The target is a bacterial protein containing a response regulatory domain, and the sequence used here may cover only that domain. Its site combines helices and loops, offering hydrophobic side chains, lysines and exposed backbone.

Target sequence: MEKKQAPLHALVLDADPALSRRVAHSLSEKDYMVVTASSKEEALNMLKAQSIQLAVLGNPTKDGSCFDLLKDFVKTSPLTSLILISDAPGKEIHEKAEGFGILGHVSRSYSPEEIQKLLEKFERINQLL

The binder was a 121-residue nanobody (VHH), starting from this sequence: EVQLVESGGGLVQPGGSLRLSCAASGRTDSILAVGWFRQAPGKGRELVASIVFFKNFTYYPDSVEGRFTISRDNAKRMVYLQMNSLRAEDTAVYYCAAITRGSGLWEYNYWGQGTQVTVSS

Co-folded model of the target and the binder:
């Protein structure tokens, strides 16, 4: 709108392609440039190859957990803001993820309304960058 | 227009401790993250600690986790690396580096001159 800035880049990672498409679509409607990854290795390579401001992280494999991604993501791209896609209880998210500075989480049933407040927080932080 | 100066290196026996300091000057309000790197002779630079100011988050590789601690004193414009239980393999030149506003999100674009840490009997 008033933004002459380059578009913000987001990465979406989930092993379920339908979920990845739903998340990517809702971000694209908010003018993000979105890339999707279906594995941890693919996502980390994207982080190394381009500037990504936001990552929305679900499960990296059918049996894997989004929590297993956090250490590698913050090592690879420490300033990328993180949102989790997780149905884990809030206590588990607090114990496993809050120390990594995540913005928050959305459910795996995902709706665009769930992410709105997190994106507002992200955009305020990104204006400081 | 950010300058970083390391200090606190020296000779120490195995099992000992050192605290390295990284003094920042210039446009320090532009600093978003600081990392400590080390480089042993004949090896590449290795990240050993980082702190991201906006996320209140620190990172350590397995080789130093539990032994090294990065911390920040924003009022003094200082970042510290506390190194405990030092081993011979920790011998290296240690550098602090900063990511600043306007750089790539994962690029350290300002570097200090380095300080030597030698762990020897």
């Amino acid at each position: 709108m008033e933004k002459k800035q380059a578009p913000l880049h987001a990465l979406v990672l989930d092993a379920d392609p339908a979920l990845s498409r739903r998340v990517a679509h809702s971000l694209s409607e908010k003018d993000y440039m979105v890339v999707t990854a279906s594995s941890k290795e693919e996502a980390l390579n994207m982080l190394k190859a381009q500037s990504i401001q936001l990552a929305v992280l679900g499960n990296p494999t059918k049996d894997g957990s989004c929590f297993d991604l956090l250490k590698d993501f913050v090592k690879t791209s420490p300033l990328t803001s993180l949102i989790l896609i997780s149905d884990a209880p809030g206590k588990e998210i607090h114990e496993k993820a809050e120390g990594f500075g995540i913005l928050g989480h959305v459910s795996r049933s995902y709706s665009p309304e769930e992410i709105q407040k997190l994106l507002e927080k992200f955009e305020r932080i990104n204006q400081l960058l | 227009e950010v300058q970083l100066v390391e200090s606190g290196g020296g000779l120490v026996q195995p099992g000992g401790s050192l605290r390295l300091s990284c003094a920042a000057s210039g446009r320090t309000d532009s600093i978003l993250a600081v990392g400590w790197f080390r480089q042993a002779p004949g090896k590449g630079r290795e990240l050993v600690a980082s702190i991201v100011f906006f996320k209140n988050f620190t990172y350590y590789p397995d080789s130093v986790e539990g032994r090294f601690t990065i911390s920040r004193d924003n009022a003094k414009r200082m970042v510290y690396l506390q190194m405990n239980s030092l081993r011979a393999e920790d011998t290296a030149v240690y550098y602090c580096a900063a990511i600043t506003r306007g750089s790539g999100l994962w690029e350290y674009n300002y570097w200090g001159q380095g300080t030597q840490v030698t762990v020897s009997s």

Every structure and binding effect described here was predicted by computation, and none was measured. Residues are numbered sequentially along each chain, not by an antibody scheme.

At the start, binder residues L32, V52 and I99, one from each CDR, gathered around the target loop bearing P78 and L79. Binder L32, F54 and R101 touched the target's terminal L129. In CDR2, K55 hydrogen-bonded to the backbone of target P78 and T80, F57 lay against target V74, G99 and F100, and Y59 rested on target K71 and K75. Framework residues D62 and E65 formed salt bridges with that same K71.

The first mutant, L32F in CDR1, was predicted to bind worse than the starting design. Leucine had touched both target L79 and L129, whereas the phenylalanine mutant could not be placed reliably on the target. A rigid ring may fit poorly between those leucines, even though it is also hydrophobic.

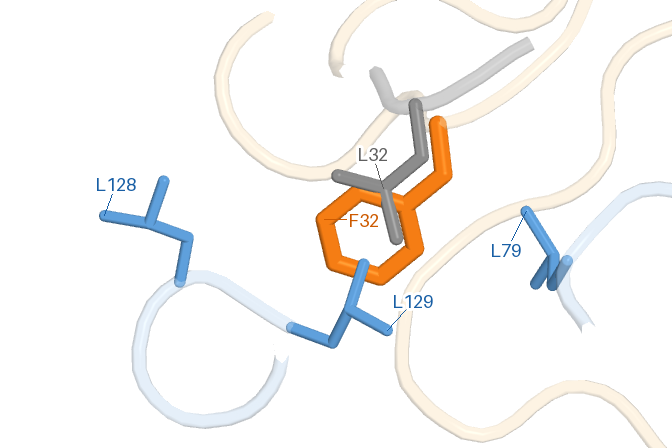
L32F is shown near target L79, L128 and L129, with the old side chain in gray, the new one in orange and target residues in blue. These views use one predicted model apiece and draw its polar contacts as dashes; some don't hold up in repeat predictions, and the text doesn't count them.

I99L, in CDR3, left predicted binding about the same and was not kept. Isoleucine had contacted target P78 and L79, while leucine reached only L79. The two isomers apparently served this hydrophobic patch about equally well.

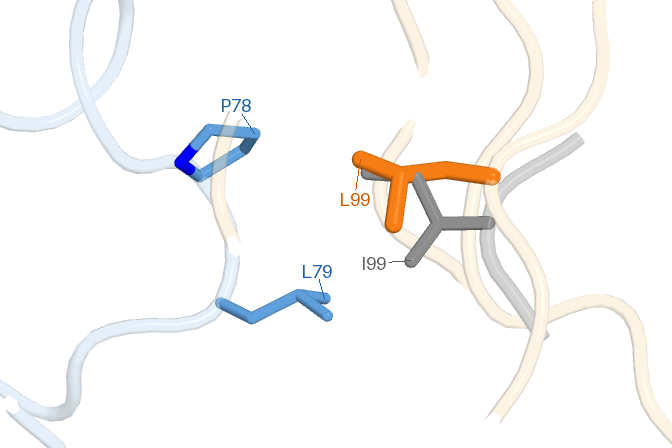
I99L is shown beside target P78 and L79.

With F54P in CDR2, the modelled interface deteriorated. Phenylalanine had rested on target L129, and no dependable arrangement emerged for the mutant. Proline offers less surface and restricts the backbone, either of which could have unsettled this loop.

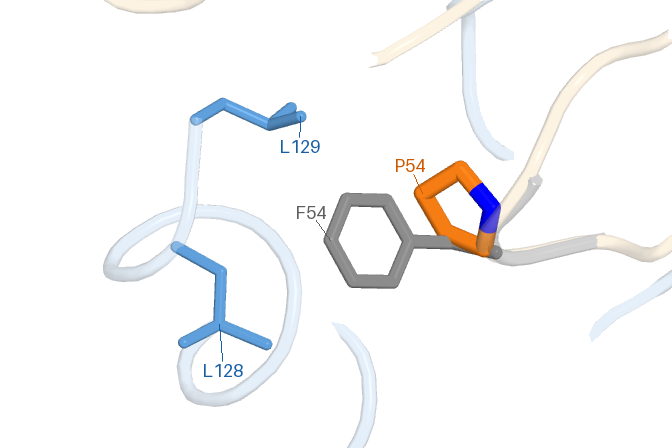
F54P is overlaid on the earlier design's pose, near target L128 and L129.

V52M, also in CDR2, was computed to be unfavorable. Valine had sat against target P78 and L79, but methionine's contacts were uncertain. Its longer, flexible chain may have needed more room than the target loop allowed.

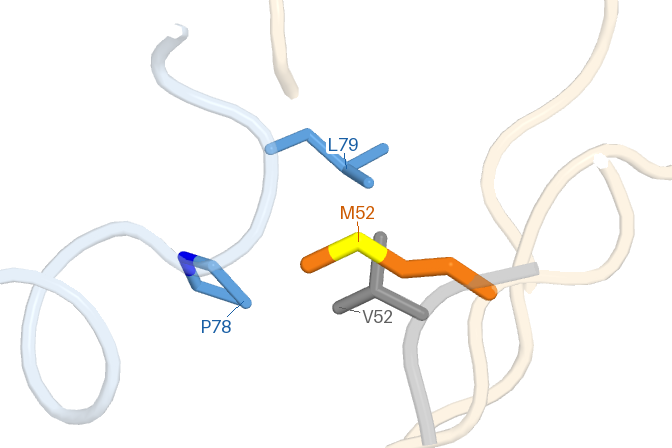
V52M appears with target P78 and L79.

L32W made a poorer predicted binder than the starting design. Leucine's contacts with target L79 and L129 gave way to a complex too uncertain to interpret. Together with L32F, this suggested that aromatic bulk did not suit the position.

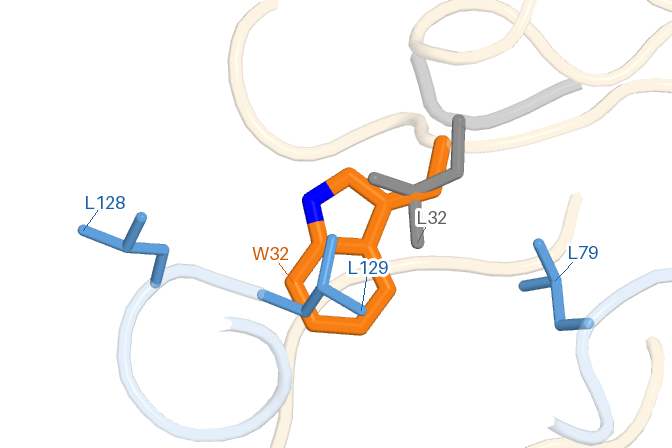
L32W is drawn alongside target L79, L128 and L129.

The CDR1 mutant A33F was less likely to bind, by the model. Alanine had only grazed target L79, and phenylalanine yielded no trustworthy binding geometry. A light contact does not necessarily mean there is space to fill.

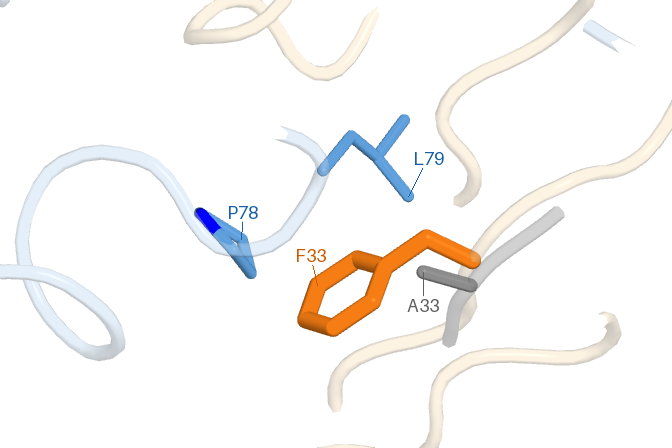
A33F is shown next to target P78 and L79.

A33R, at the same position, was predicted to bind far worse. Again, alanine's faint contact with target L79 had no reliably modelled replacement. Size could explain both results, with arginine perhaps paying a further cost for bringing charge to a hydrophobic patch.

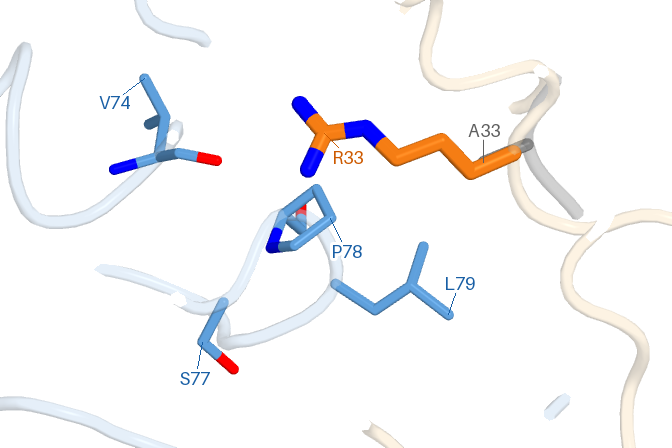
A33R is superimposed on the earlier design's pose, with target V74, S77, P78 and L79.

The modelled interface deteriorated with Y59V in CDR2. Tyrosine had lain against target K71 and K75, while the mutant's placement remained unresolved. An aromatic ring can cover the hydrocarbon stems of lysines, and valine was probably too short to do so.

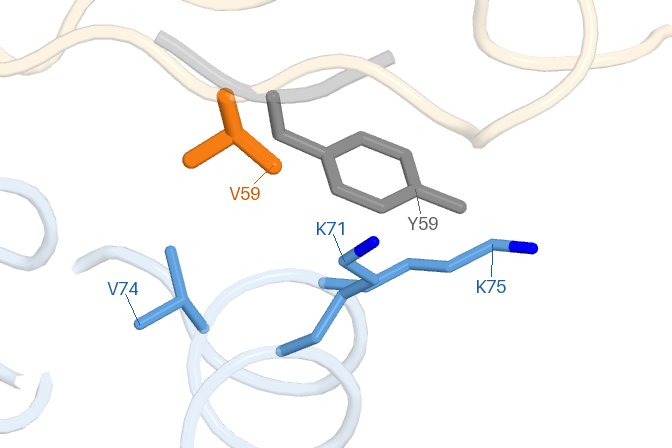
Y59V appears beside target K71, V74 and K75.

F54I was predicted to bind better and became the best design so far. Where phenylalanine had touched target L129, isoleucine touched both L128 and L129, although binder V52 lost its contact with target L79. A branched aliphatic side chain may nest among these leucines better than a flat ring, without proline's backbone restriction.

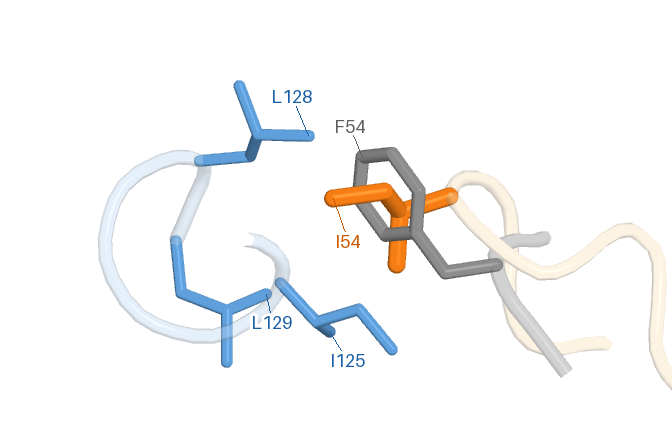
F54I is shown with target I125, L128 and L129.

Adding L105R in CDR3 to the F54I design made little difference to predicted binding, so leucine stayed. It had contacted target A49 and Q50, whereas arginine found no consistent partner, and binder I54 lost touch with target L129. The contacts did not explain why these losses cost so little.

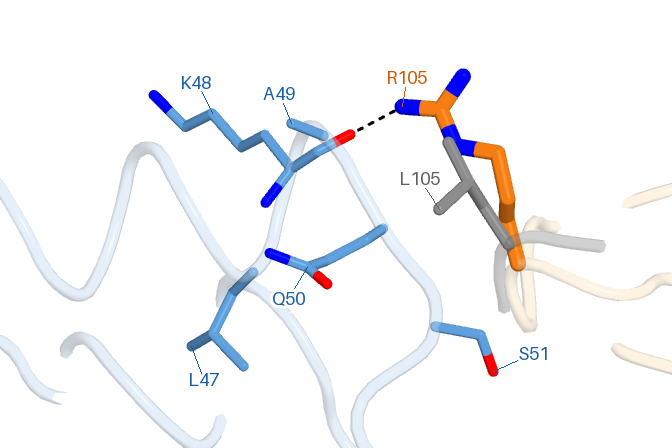
L105R is drawn near the target stretch from L47 to S51.

With F57R in CDR2, the modelled interface improved greatly, making F54I+F57R the best design so far. Arginine retained phenylalanine's packing against target V74 and F100, exchanged G99 for L82, and added hydrogen bonds to the backbone of target P78, T80 and F100. Nearby, binder K55 gained contact with target L79 and a hydrogen bond to S81, and binder T58 formed a backbone-to-backbone hydrogen bond with target G99. Binder Y59 lost contact with target V74.

Arginine probably suited this spot because its hydrocarbon stem can pack while its guanidinium tip donates hydrogen bonds to backbone carbonyls. A phenyl ring can do only the first of these jobs.

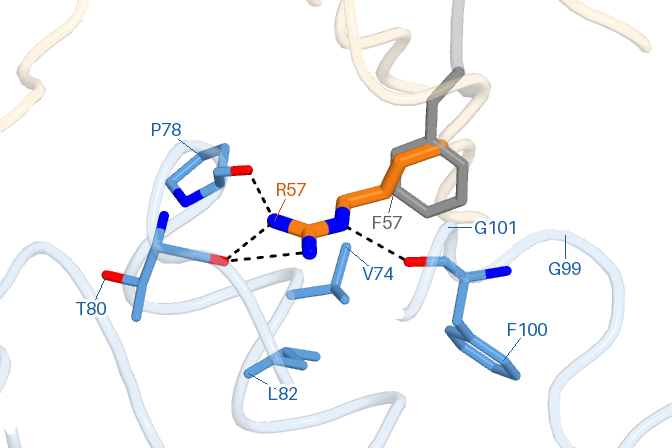
F57R is shown among target V74, P78, T80, L82, G99 and F100.

I99Y was computed to be unfavorable relative to F54I+F57R. In that design isoleucine touched target P78, and tyrosine shifted to L79. Binder W106 picked up target P78, but binder L32 lost target L129. Since leucine had been tolerated here earlier, the larger ring may have disturbed the surrounding packing.

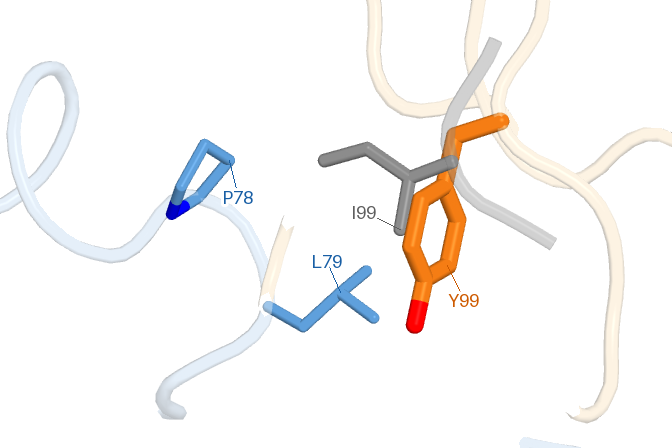
I99Y appears next to target P78 and L79.

R57W produced a far poorer predicted binder. Arginine's contacts were replaced by packing against target G101 and L103 and a hydrogen bond to the G101 backbone. Binder K55 left target L79 and S81 for I125, coming close to the like-charged target K121. Binder T58 lost its bond to target G99, though binder L47 gained contact with target K75. Like phenylalanine, tryptophan presumably could not supply the hydrogen-bond network that seemed to position CDR2.

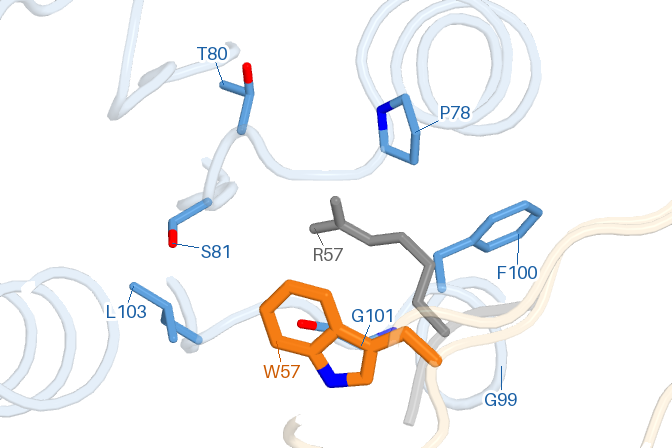
R57W is drawn with target P78, T80, F100, G101 and L103.

T58Y, in CDR2, made the nanobody more likely to bind, by the model, and was carried forward with F54I+F57R. Tyrosine preserved threonine's backbone hydrogen bond to target G99 and also packed against that residue. Binder Y59 regained target V74, and binder W106 met target S77. Glycine leaves its backbone exposed, which may have given the ring a flat surface to rest on.

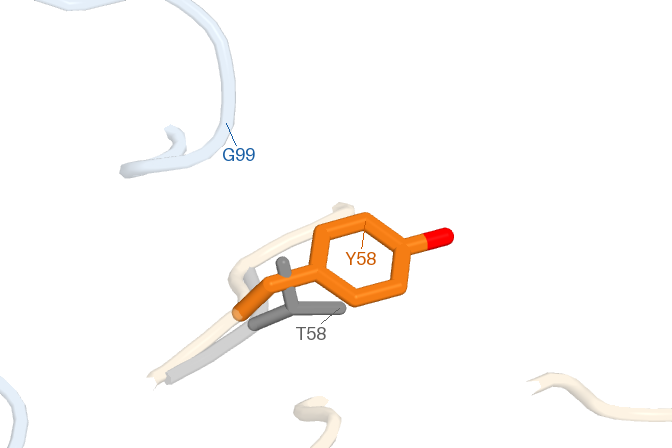
T58Y is shown beside target G99.

V52L was predicted to bind far worse than the best design so far. Valine touched both target P78 and L79 in that design, but leucine kept only L79. Binder K55 also lost target L79, and binder Y59 lost target V74. As with methionine, a longer side chain may have pushed CDR2 out of its close fit.

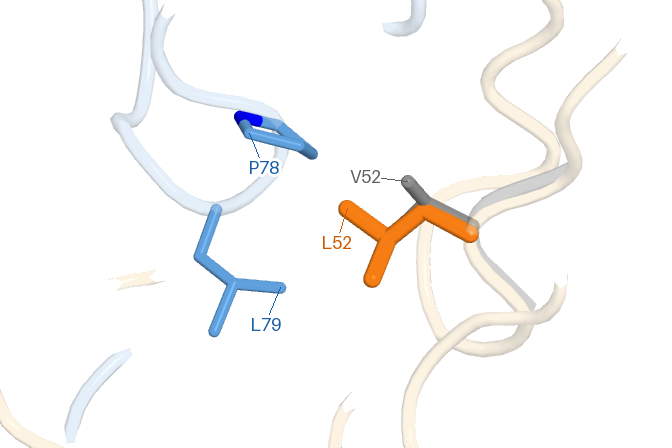
V52L appears alongside target P78 and L79.

The best design overall was F54I+F57R+T58Y, a far better predicted binder than the starting nanobody, with a confidently modelled interface.

Final sequence: EVQLVESGGGLVQPGGSLRLSCAASGRTDSILAVGWFRQAPGKGRELVASIVFIKNRYYYPDSVEGRFTISRDNAKRMVYLQMNSLRAEDTAVYYCAAITRGSGLWEYNYWGQGTQVTVSS

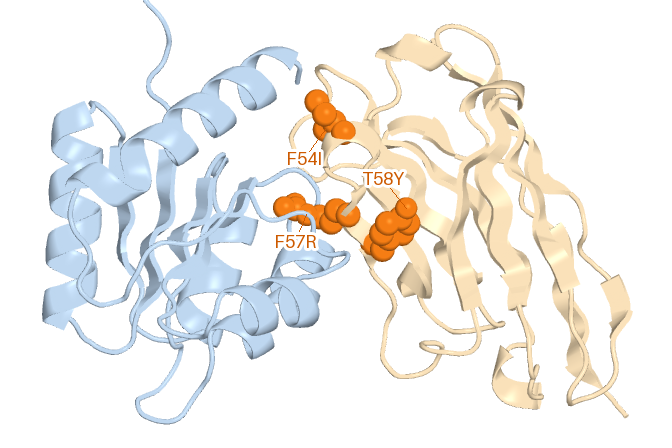
The whole final complex is shown with the target in pale blue, the binder in pale orange and the side chains of F54I+F57R+T58Y as orange spheres.

For this target, the predictions favored an interface centered on CDR2. The largest gain came from arginine at binder position 57, which packed against target V74, L82 and F100 while bonding to exposed backbone. Around it, they favored compact valine at 52 against target P78 and L79, branched isoleucine at 54 against target I125 and L128, and tyrosines at 58 and 59, the former on target G99 and the latter on target K71, V74 and K75.

Outside CDR2, the predictions favored aliphatic side chains at binder positions 32 and 99 and a small one at 33. Binder L105 ended up against target Q53 and L79, though its importance there was untested. Also untested by substitution were the polar links from binder K55 to target S81, from binder D62 and E65 to target K71, and from binder R101 to the backbone of target L128. The changes to avoid, by the model, were extra bulk around the target's P78 and L79 (binder positions 32, 33, 52 and 99), proline at 54, an aromatic ring at 57 and shortening Y59 to valine.